# Nanobody mutants against a Bacteroidota 3-hydroxyacyl-ACP dehydratase

Target, 3-hydroxyacyl-ACP dehydratase (possibly a single domain): MTDILPLIPQRAPFVMADTLVSAGDAGATTRFEVRAENMFVVNNRLTEPALIENIAQTAAARMGYLCRQRNEEVPVGFIGAVQSLEIFKLPATGDLLTTTIVIKNQVFDITVIAGKITVNGEDIAQCEMKIFIQSAKQ

Starting nanobody, numbered sequentially along the chain: QVKLEESGGGLVQAGGSLRLSCAASGSTSSIFRIGWFRQAPGKEREFVADINPGDGSTYYADSVKGRFTIYRDNYKNTVYLQMNSLKPEDTAVYYCNAFILGAWVMYWGQGTQVTVSS

Predicted structure:
């Protein structure tokens, strides 16, 4: 398991993933504990923006990890769309999120991922994201 | 892409006040939170305060609560940091920061120096 901070540009209080469990060309998995002091916690629940960010940071961490392994510069990524968003419940403080992304399609500068968040095997949220990735190399 | 320009830094005696400004331009409608970090010599950059320009909600580091107030003027795409009861420990370069949901980049201004003398 690998610390997330070297793999993403965000820093406290904007970090919404703790560790990278696995990463490869097909996808990645992260873990994240919902802390009471998290800026996106309201009434002991982690709110929607943080769930979207958790999925996005899992995708960013995958790219950061792969680029470091390959001695390549990390590209700039940007969410073009969030689609099919379903939030089954908001996780509570103390919950440990498991977030998995799967690469669905890559065409030119667009990557489509499917992301899913669970707590103890129970579904929390899922969506598809279209990510516009611009190479850092010229 | 977002550009940020800070102003309002300077030298002030302990117990004094300053107001910092950060003007945002470019894709400003994409900004989810905008605010301030600071970096003292020999230290890591640390969070100070930010505001959600959409709903006005604010968030403060513990070290500045009750002394600093962040507020917005969405018409001017500008946020302000009112710093009261300043201490020598507040001496730092203050950087404006914009956070965009889902972006793999954070946006920074060039910084404005705040120096608090005894």
């Amino acid at each position: 398991m690998t610390d997330i901070l070297p793999l993403i540009p965000q820093r406290a209080p904007f970090v919404m993933a703790d560790t990278l469990v696995s990463a490869g060309d097909a996808g990645a998995t992260t873990r994240f504990e919902v802390r009471a002091e998290n800026m996106f916690v309201v009434n002991n629940r982690l709110t929607e923006p943080a769930l979207i960010e958790n999925i996005a940071q899992t995708a960013a961490a995958r790219m950061g990890y792969l680029c470091r392994q390959r001695n390549e510069e990390v590209p700039v990524g940007f969410i073009g769309a969030v689609q099919s968003l379903e939030i089954f419940k908001l996780p509570a403080t103390g919950d440990l999120l498991t977030t998995t992304i799967v690469i669905k399609n890559q065409v030119f500068d667009i990557t489509v991922i499917a992301g899913k968040i669970t707590v103890n095997g129970e579904d929390i949220a899922q969506c598809e994201m279209k990510i516009f990735i611009q190479s850092a190399k010229q | 892409q977002v550009k940020l320009e800070e102003s309002g830094g300077g030298l002030v005696q302990a117990g004094g006040s300053l107001r910092l400004s950060c003007a945002a331009s470019g894709s400003t409608s994409s900004i989810f939170r905008i605010g301030w970090f600071r970096q003292a010599p020999g230290k890591e950059r640390e969070f100070v305060a930010d505001i959600n320009p959409g709903d006005g909600s604010t968030y403060y580091a513990d070290s500045v609560k009750g002394r600093f107030t962040i507020y917005r003027d969405n018409y001017k795409n500008t946020v302000y940091l009112q710093m009261n009861s300043l201490k020598p420990e507040d001496t730092a370069v203050y950087y404006c920061n914009a956070f965009i949901l889902g972006a793999w980049v954070m946006y920074w201004g060039q910084g404005t120096q705040v120096t608090v003398s005894s």

All structures and binding outcomes here were computed, and none was tested by experiment.

## 1. F32I/L101E

In the starting nanobody, the first lead, CDR1 Phe32 rested against target Phe40 and Pro49, and CDR3 Leu101 against target Pro49 and Ile52. The mutant was predicted to weaken binding greatly. It could not be placed reliably on the target. Shrinking one side chain and charging the other probably disrupted a shared hydrophobic patch.

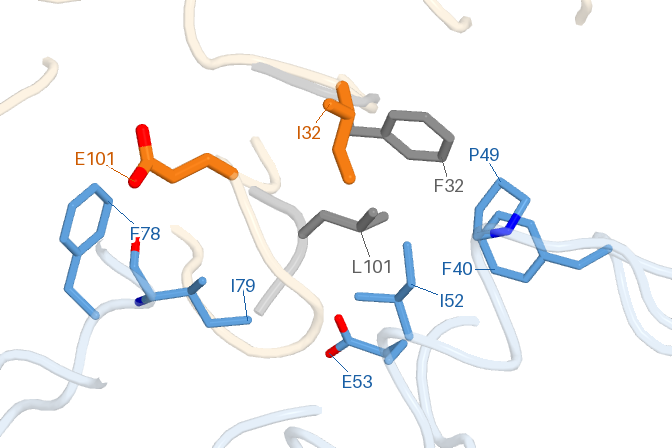
F32I/L101E laid onto the starting pose near target Phe40, Pro49 and Ile52, with old side chains gray, new ones orange and target residues blue. Throughout, dashed lines are the polar contacts of just the one model drawn; the description keeps to bonds found in a majority of the models.

## 2. R33Y/F99M/A103Y

Nanobody Arg33 touched target Phe14 and Met39, Phe99 met target Phe14 and Glu53, and the Ala103 backbone hydrogen-bonded to target Gln10. Together the mutations were predicted to weaken binding severely. No dependable model of the complex emerged, so the responsible change could not be identified.

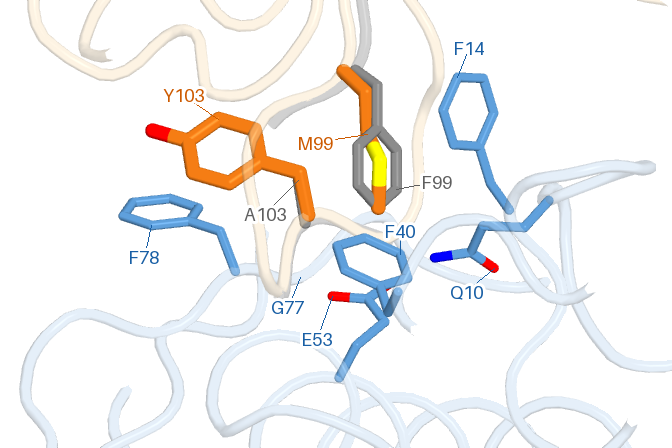
F99M and A103Y near target Gln10, Phe14, Glu53 and Phe78.

## 3. D50T

Asp50, in CDR2, only grazed target Phe14 and Met39. Threonine was predicted to strengthen binding, and this mutant became the current lead. Thr50 settled against target Phe14, while nanobody Leu101 gained contact with target Glu53. A neutral side chain with a methyl group probably suited this nonpolar surface better than a carboxylate, which is costly to remove from water.

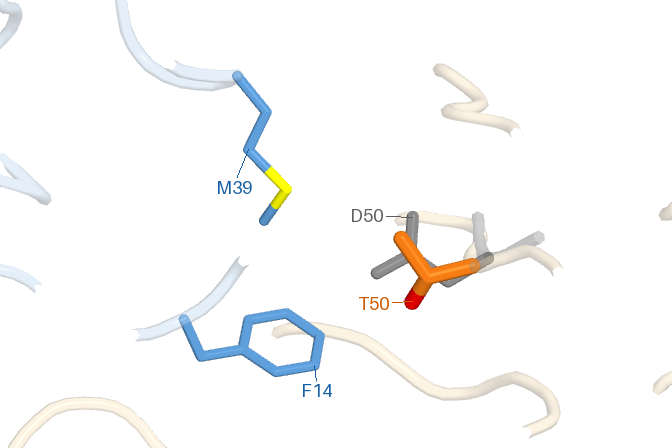
D50T beside target Phe14 and Met39.

## 4. F99Y/W104F/M106E

All three mutations lay in CDR3. Phe99 contacted target Phe14 and Glu53, and Met106 covered target Pro9, Gln10 and Phe14. Trp104 nestled among target Ala59, Ala60, Met63, Ile131 and Ile133, hydrogen-bonding to the backbones of Ala56 and Gly77.

The combination was predicted to weaken binding sharply, and it left the binding geometry unresolved. Placing a glutamate against a largely nonpolar surface may have contributed, but no mutation could be singled out.

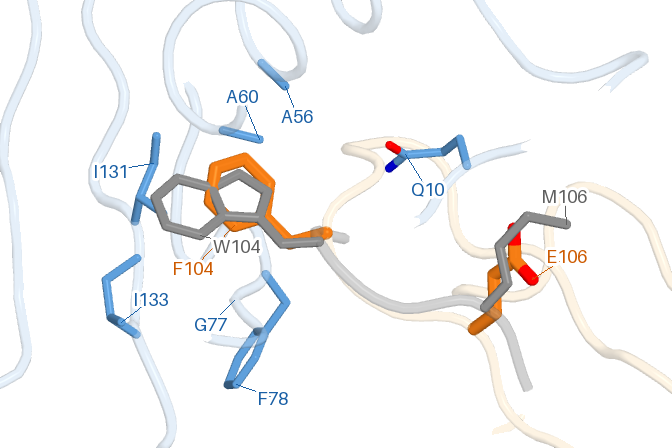
W104F and M106E near target Gln10, Ala56, Ala60, Gly77 and Ile131.

## 5. T50S/I100F/G102R

Nanobody Thr50 leaned on target Phe14, Ile100 had no persistent partner, and the Gly102 backbone hydrogen-bonded to target Glu53. This mutant was predicted to weaken binding substantially.

Ser50 scarcely reached target Phe14, and Phe100 still found no partner. Arg102 kept the Glu53 bond, touched target Ile52 and Ile79, and formed a backbone hydrogen bond with Ile79. However, nanobody Phe32 and Leu101 lost target Pro49, and Phe99 lost its Glu53 contact. The bulky arginine may have displaced its neighbors, compounding the loss of the threonine methyl group.

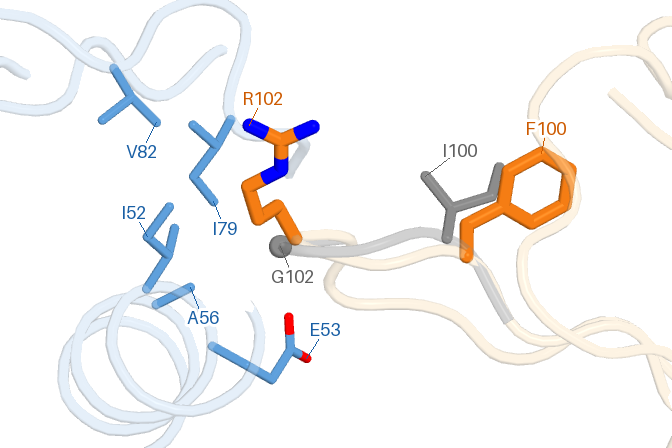
G102R and I100F, with target Ile52, Glu53, Ala56 and Ile79.

## 6. Y59D

CDR2 Tyr59 lay against target Pro13 and Met39 and hydrogen-bonded to the backbone of target Glu37. Aspartate was predicted to weaken binding. Only the Met39 contact survived, suggesting that the short, charged side chain could match neither the ring's coverage nor its reach.

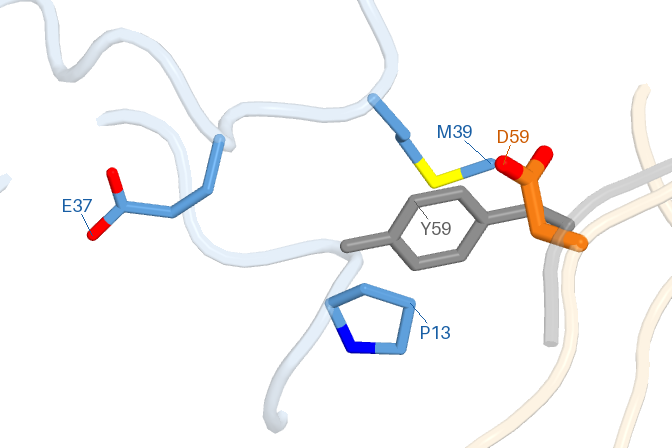
Y59D beside target Pro13, Glu37 and Met39.

## 7. F32Y/F99Y

Nanobody Phe32 contacted target Phe40 and Pro49, and Phe99 contacted target Phe14 and Glu53. Adding a hydroxyl to each ring was predicted to strengthen binding, making this the current lead. Both tyrosines preserved the earlier contacts, and Tyr99 added a hydrogen bond to target Glu53. That bond may have helped, although the pairing left each mutation's share uncertain.

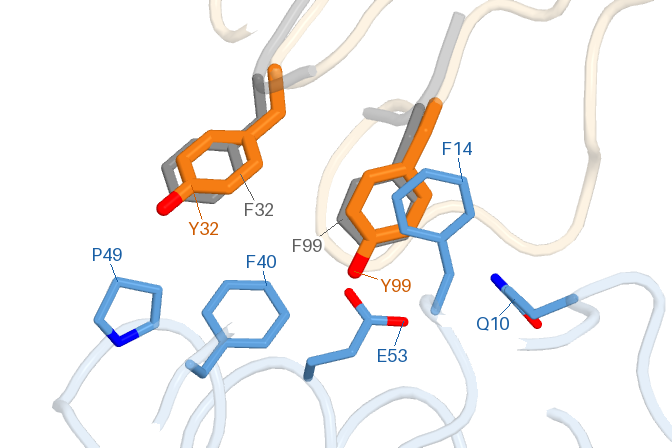
F32Y and F99Y with target Phe14, Phe40, Pro49 and Glu53.

## 8. Y32R/N97G

Nanobody Tyr32 sat against target Phe40 and Pro49, while Asn97 just brushed target Phe14. These mutations were predicted to weaken binding drastically, and no trustworthy pose was obtained. As in mutant 1, the ring at position 32 had been removed, which hinted at its importance, though glycine could also have loosened the base of CDR3.

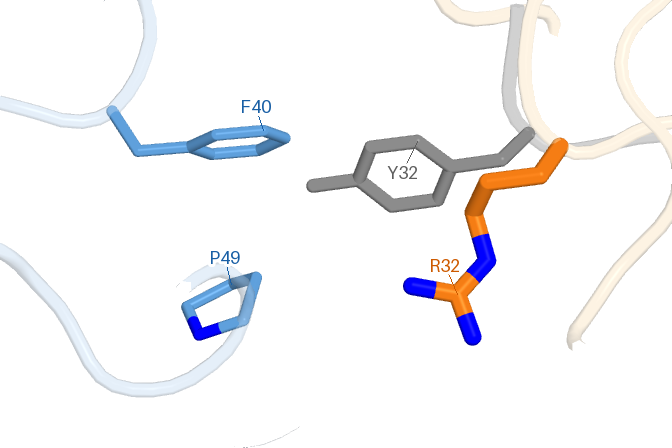
Y32R near target Phe40 and Pro49.

## 9. V105P

CDR3 Val105 touched Val76 and Phe78 on a target strand. Proline was predicted to weaken binding by a wide margin.

Pro105 retained only Val76. Nanobody Ala103 lost target Phe78, and Trp104 lost its Ile131 contact and Ala56 hydrogen bond. New backbone bonds, from Gly102 to target Ile79 and from Trp104 to target Gln10, apparently did not compensate. In this sequence context, the rigid proline seemed to shift the loop.

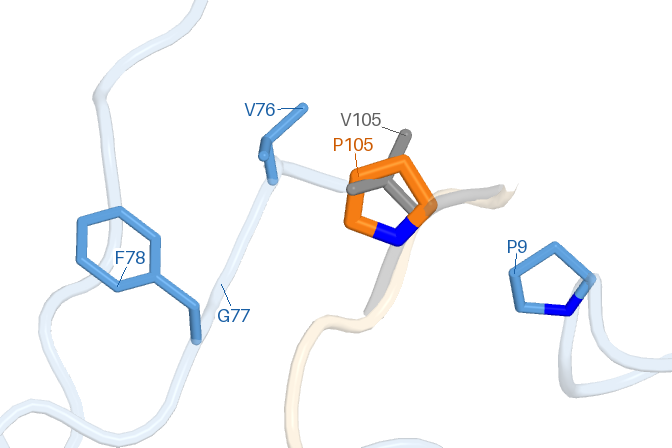
V105P beside target Val76, Gly77 and Phe78.

## 10. R33S/T50I/L101F

Nanobody Arg33 and Thr50 both contacted target Phe14, and Leu101 met target Pro49 and Glu53. The triple mutant was predicted to weaken binding considerably.

Ser33 hardly reached target Phe14, whereas Ile50 added target Met39 and Phe101 added target Phe40. Nanobody Tyr99 lost its packing against target Glu53, and Trp104 gained target Pro75 but lost the Ala56 bond. Uncovering Phe14 or crowding CDR3 may have outweighed the extra hydrophobic contact.

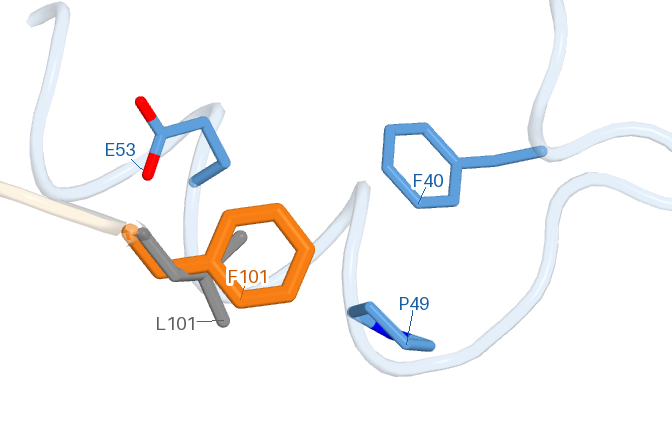
L101F among target Phe40, Pro49 and Glu53.

## 11. Y99P

Nanobody Tyr99 bridged target Phe14 and Glu53, hydrogen-bonding to the latter. A proline here was predicted to weaken binding greatly. Pro99 touched only target Phe14, and nanobody Met106 lost target Pro9. Proline probably lacked the reach of an aromatic ring and may also have distorted CDR3.

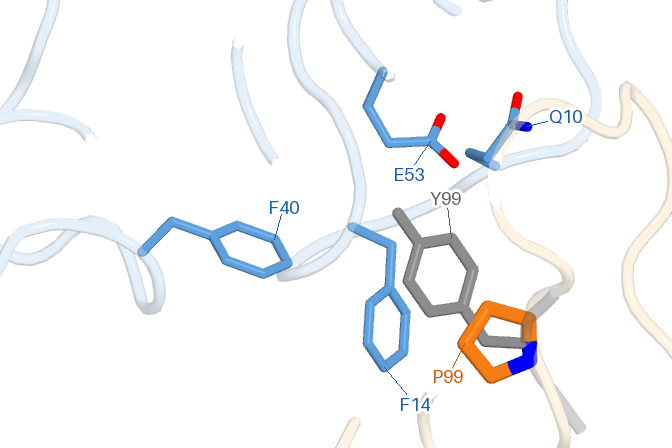
Y99P near target Gln10, Phe14, Phe40 and Glu53.

## 12. Y59F/L101Y/G102A

Nanobody Tyr59 contacted target Pro13 and Met39 and bonded to the Glu37 backbone. Leu101 touched target Pro49 and Glu53, and the Gly102 backbone bonded to Glu53. Changing all three was predicted to weaken binding severely.

Phe59 kept its packing but lost the hydrogen bond. Tyr101 traded target Glu53 for Ile52 and bonded to the Pro49 backbone, while Ala102 kept its bond and reached target Ile79. The missing hydroxyl or the added CDR3 bulk could have been responsible.

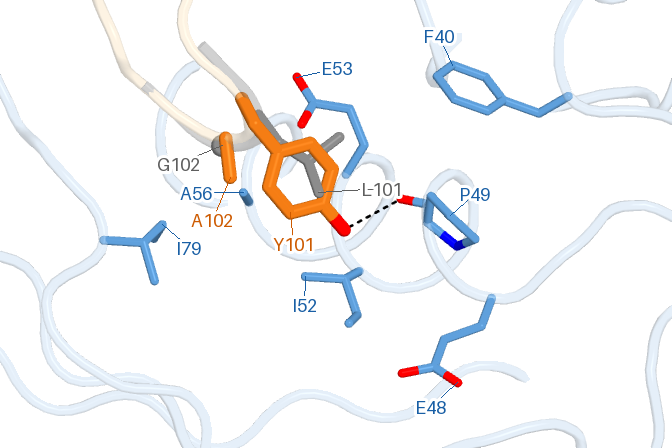
L101Y and G102A near target Pro49, Ile52, Glu53 and Ile79.

## 13. G102I/W104N/Y107M

Nanobody Gly102 bonded to target Glu53, Trp104 occupied the pocket around target Ala60, Met63 and Ile131, and Tyr107 skimmed target Phe78. The mutant was predicted to weaken binding sharply and gave no reliable pose. Every replacement of Gly102 had accompanied a large predicted loss, suggesting a need for its flexibility or small size, but none was made alone.

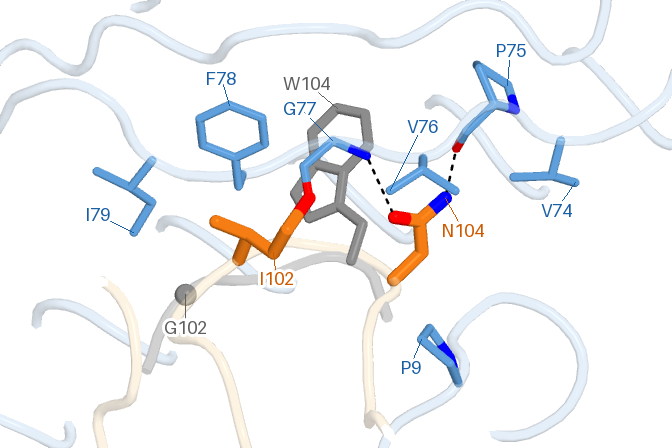
W104N and G102I near target Pro75, Val76, Gly77 and Ile79.

## 14. A103D

Nanobody Ala103 touched target Phe78 and bonded through its backbone to target Gln10. Aspartate was predicted to weaken binding. Asp103 kept both interactions and added a hydrogen bond to the backbone of target Ile79, while nanobody Trp104 lost target Val76. In this loop, the new bond may not have repaid the cost of partly burying a charge.

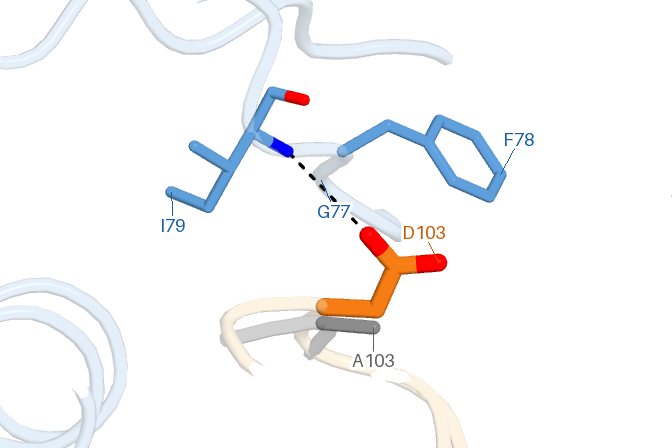
A103D beside target Gly77, Phe78 and Ile79.

## 15. R33W/T50I

Nanobody Arg33 and Thr50 both rested on target Phe14. The two hydrophobic replacements were predicted to weaken binding substantially.

Trp33 spread across target Phe14, Phe40 and Pro49, and Ile50 contacted Met39 in place of Phe14. Nanobody Tyr59 lost target Pro13 and the Glu37 bond, and Leu101 lost target Pro49. The larger side chains seemed to gain contacts at their neighbors' expense.

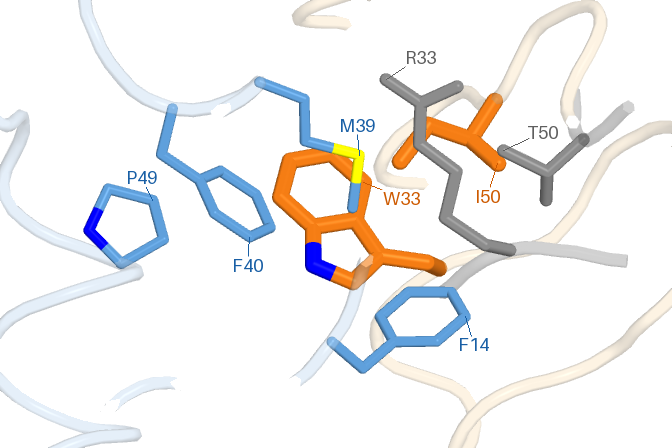
R33W and T50I with target Phe14, Met39, Phe40 and Pro49.

## 16. L101Y

Nanobody Leu101 lay against target Pro49 and Glu53. Tyrosine alone was predicted to weaken binding greatly, so this mutation could have accounted for mutant 12.

Tyr101 again touched target Pro49 and Ile52 and bonded to the Pro49 backbone, while nanobody Trp104 lost its bond to target Ala56. That bond had also vanished in the mutant carrying Phe101, suggesting that a ring here nudged CDR3 out of position.

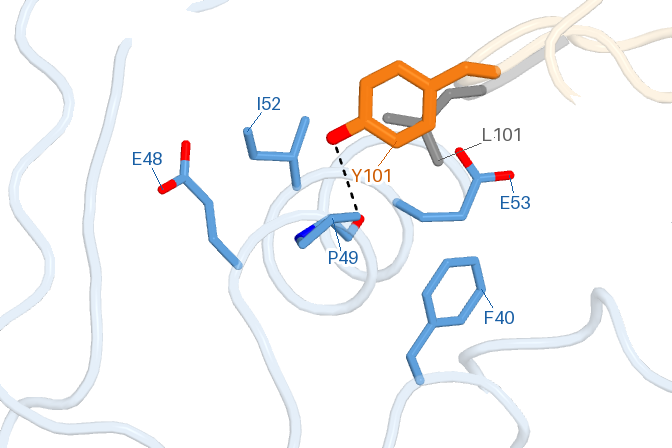
L101Y near target Phe40, Pro49, Ile52 and Glu53.

## 17. Y99F/W104N

Nanobody Tyr99 contacted target Phe14 and hydrogen-bonded to Glu53. Trp104 filled its hydrophobic pocket and bonded to the backbones of target Ala56 and Gly77. The pair was predicted to leave binding about unchanged, and the current lead was retained.

Phe99 lost the hydrogen bond but added contact with target Gln10. Asn104 gave up the pocket, touching target Pro9 and Val76 and bonding to the Pro75 and Gly77 backbones. Nanobody Gly102 gained a backbone bond to target Ile79. Hydrogen bonding along the strand may have offset the lost packing, so tryptophan did not appear indispensable.

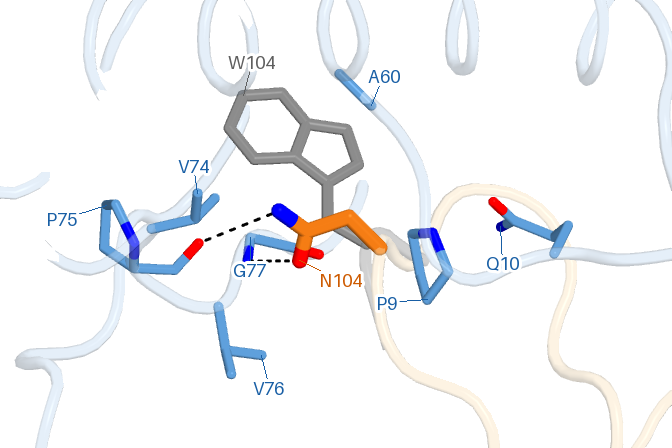
W104N near target Pro9, Pro75, Val76 and Gly77.

## 18. Y99F/A103D/V105P

Nanobody Tyr99 contacted target Phe14 and bonded to Glu53, Ala103 touched target Phe78 and bonded to Gln10, and Val105 met target Val76 and Phe78. Combined, the mutations were predicted to strengthen binding, and the mutant became the current lead.

Phe99 kept its packing without the hydrogen bond. Asp103 touched target Phe78 and bonded to the Ile79 backbone, Trp104 took over the bond to target Gln10, and Pro105 held both Val76 and Phe78. Nanobody Leu101 lost target Glu53, Trp104 lost the Ala56 bond, and Met106 lost target Pro9.

A103D and V105P had each been unfavorable alone. Proline may have fixed a loop shape that suited the aspartate, but the contacts did not fully explain the reversal, and Y99F may have contributed.

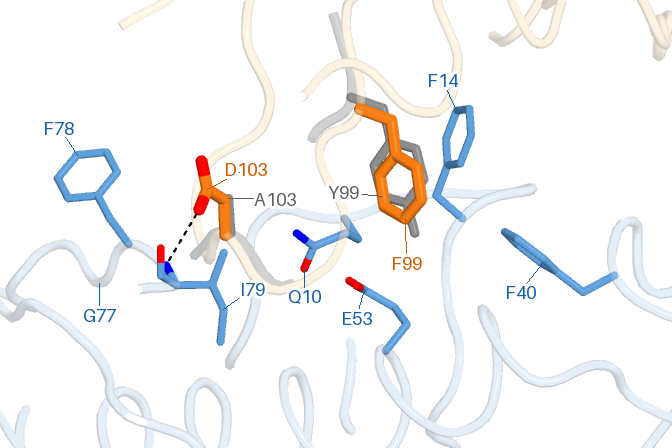
Y99F and A103D near target Gln10, Phe14, Glu53, Phe78 and Ile79.

## Final design and target preferences

Mutant 18 was the best design overall. It carried F32Y, D50T, A103D and V105P, with position 99 restored to phenylalanine. Its interface was modelled with confidence, and it was predicted to strengthen binding greatly relative to the start.

Final nanobody: QVKLEESGGGLVQAGGSLRLSCAASGSTSSIYRIGWFRQAPGKEREFVATINPGDGSTYYADSVKGRFTIYRDNYKNTVYLQMNSLKPEDTAVYYCNAFILGDWPMYWGQGTQVTVSS

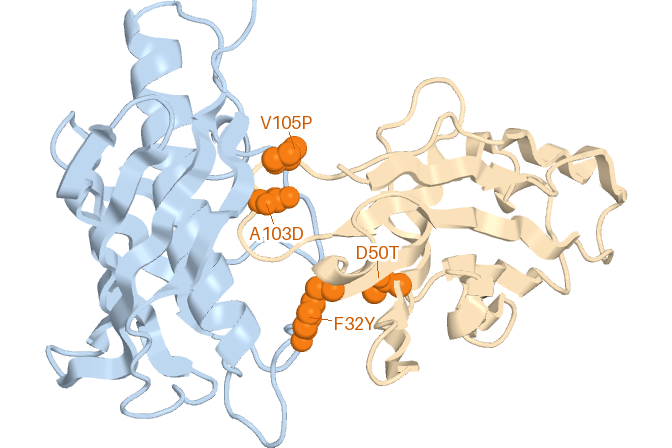
The final complex, with the target pale blue, the nanobody pale orange and side chains differing from the start as orange spheres.

The predictions favored close, largely nonpolar coverage of target Pro13, Phe14 and Met39. This came from a small, neutral threonine at nanobody position 50, a tyrosine at 59 that also reached the target Glu37 backbone, and an aromatic ring at 99 spanning target Phe14 and Glu53. Nanobody Arg33, Met106 and framework Phe37 and Phe47 completed the surface. Around target Phe40 and Pro49, the favored arrangement was an aromatic residue at 32 and leucine at 101.

At the CDR3 tip, the predictions favored glycine at 102 and hydrogen bonds to the backbone of the target strand from Val76 to Ile79. Nanobody Trp104 filled the adjacent pocket, although asparagine was tolerated alongside Y99F. Asp103 and Pro105 were favored only in combination, with Phe99 present.

The predictions disfavored aspartate at nanobody positions 50 and 59, proline at 99 and tyrosine at 101. Mutants that removed the ring at 32 or replaced Arg33 or Gly102 also fared poorly, though always alongside other mutations. Added bulk often created new contacts while costing established ones nearby.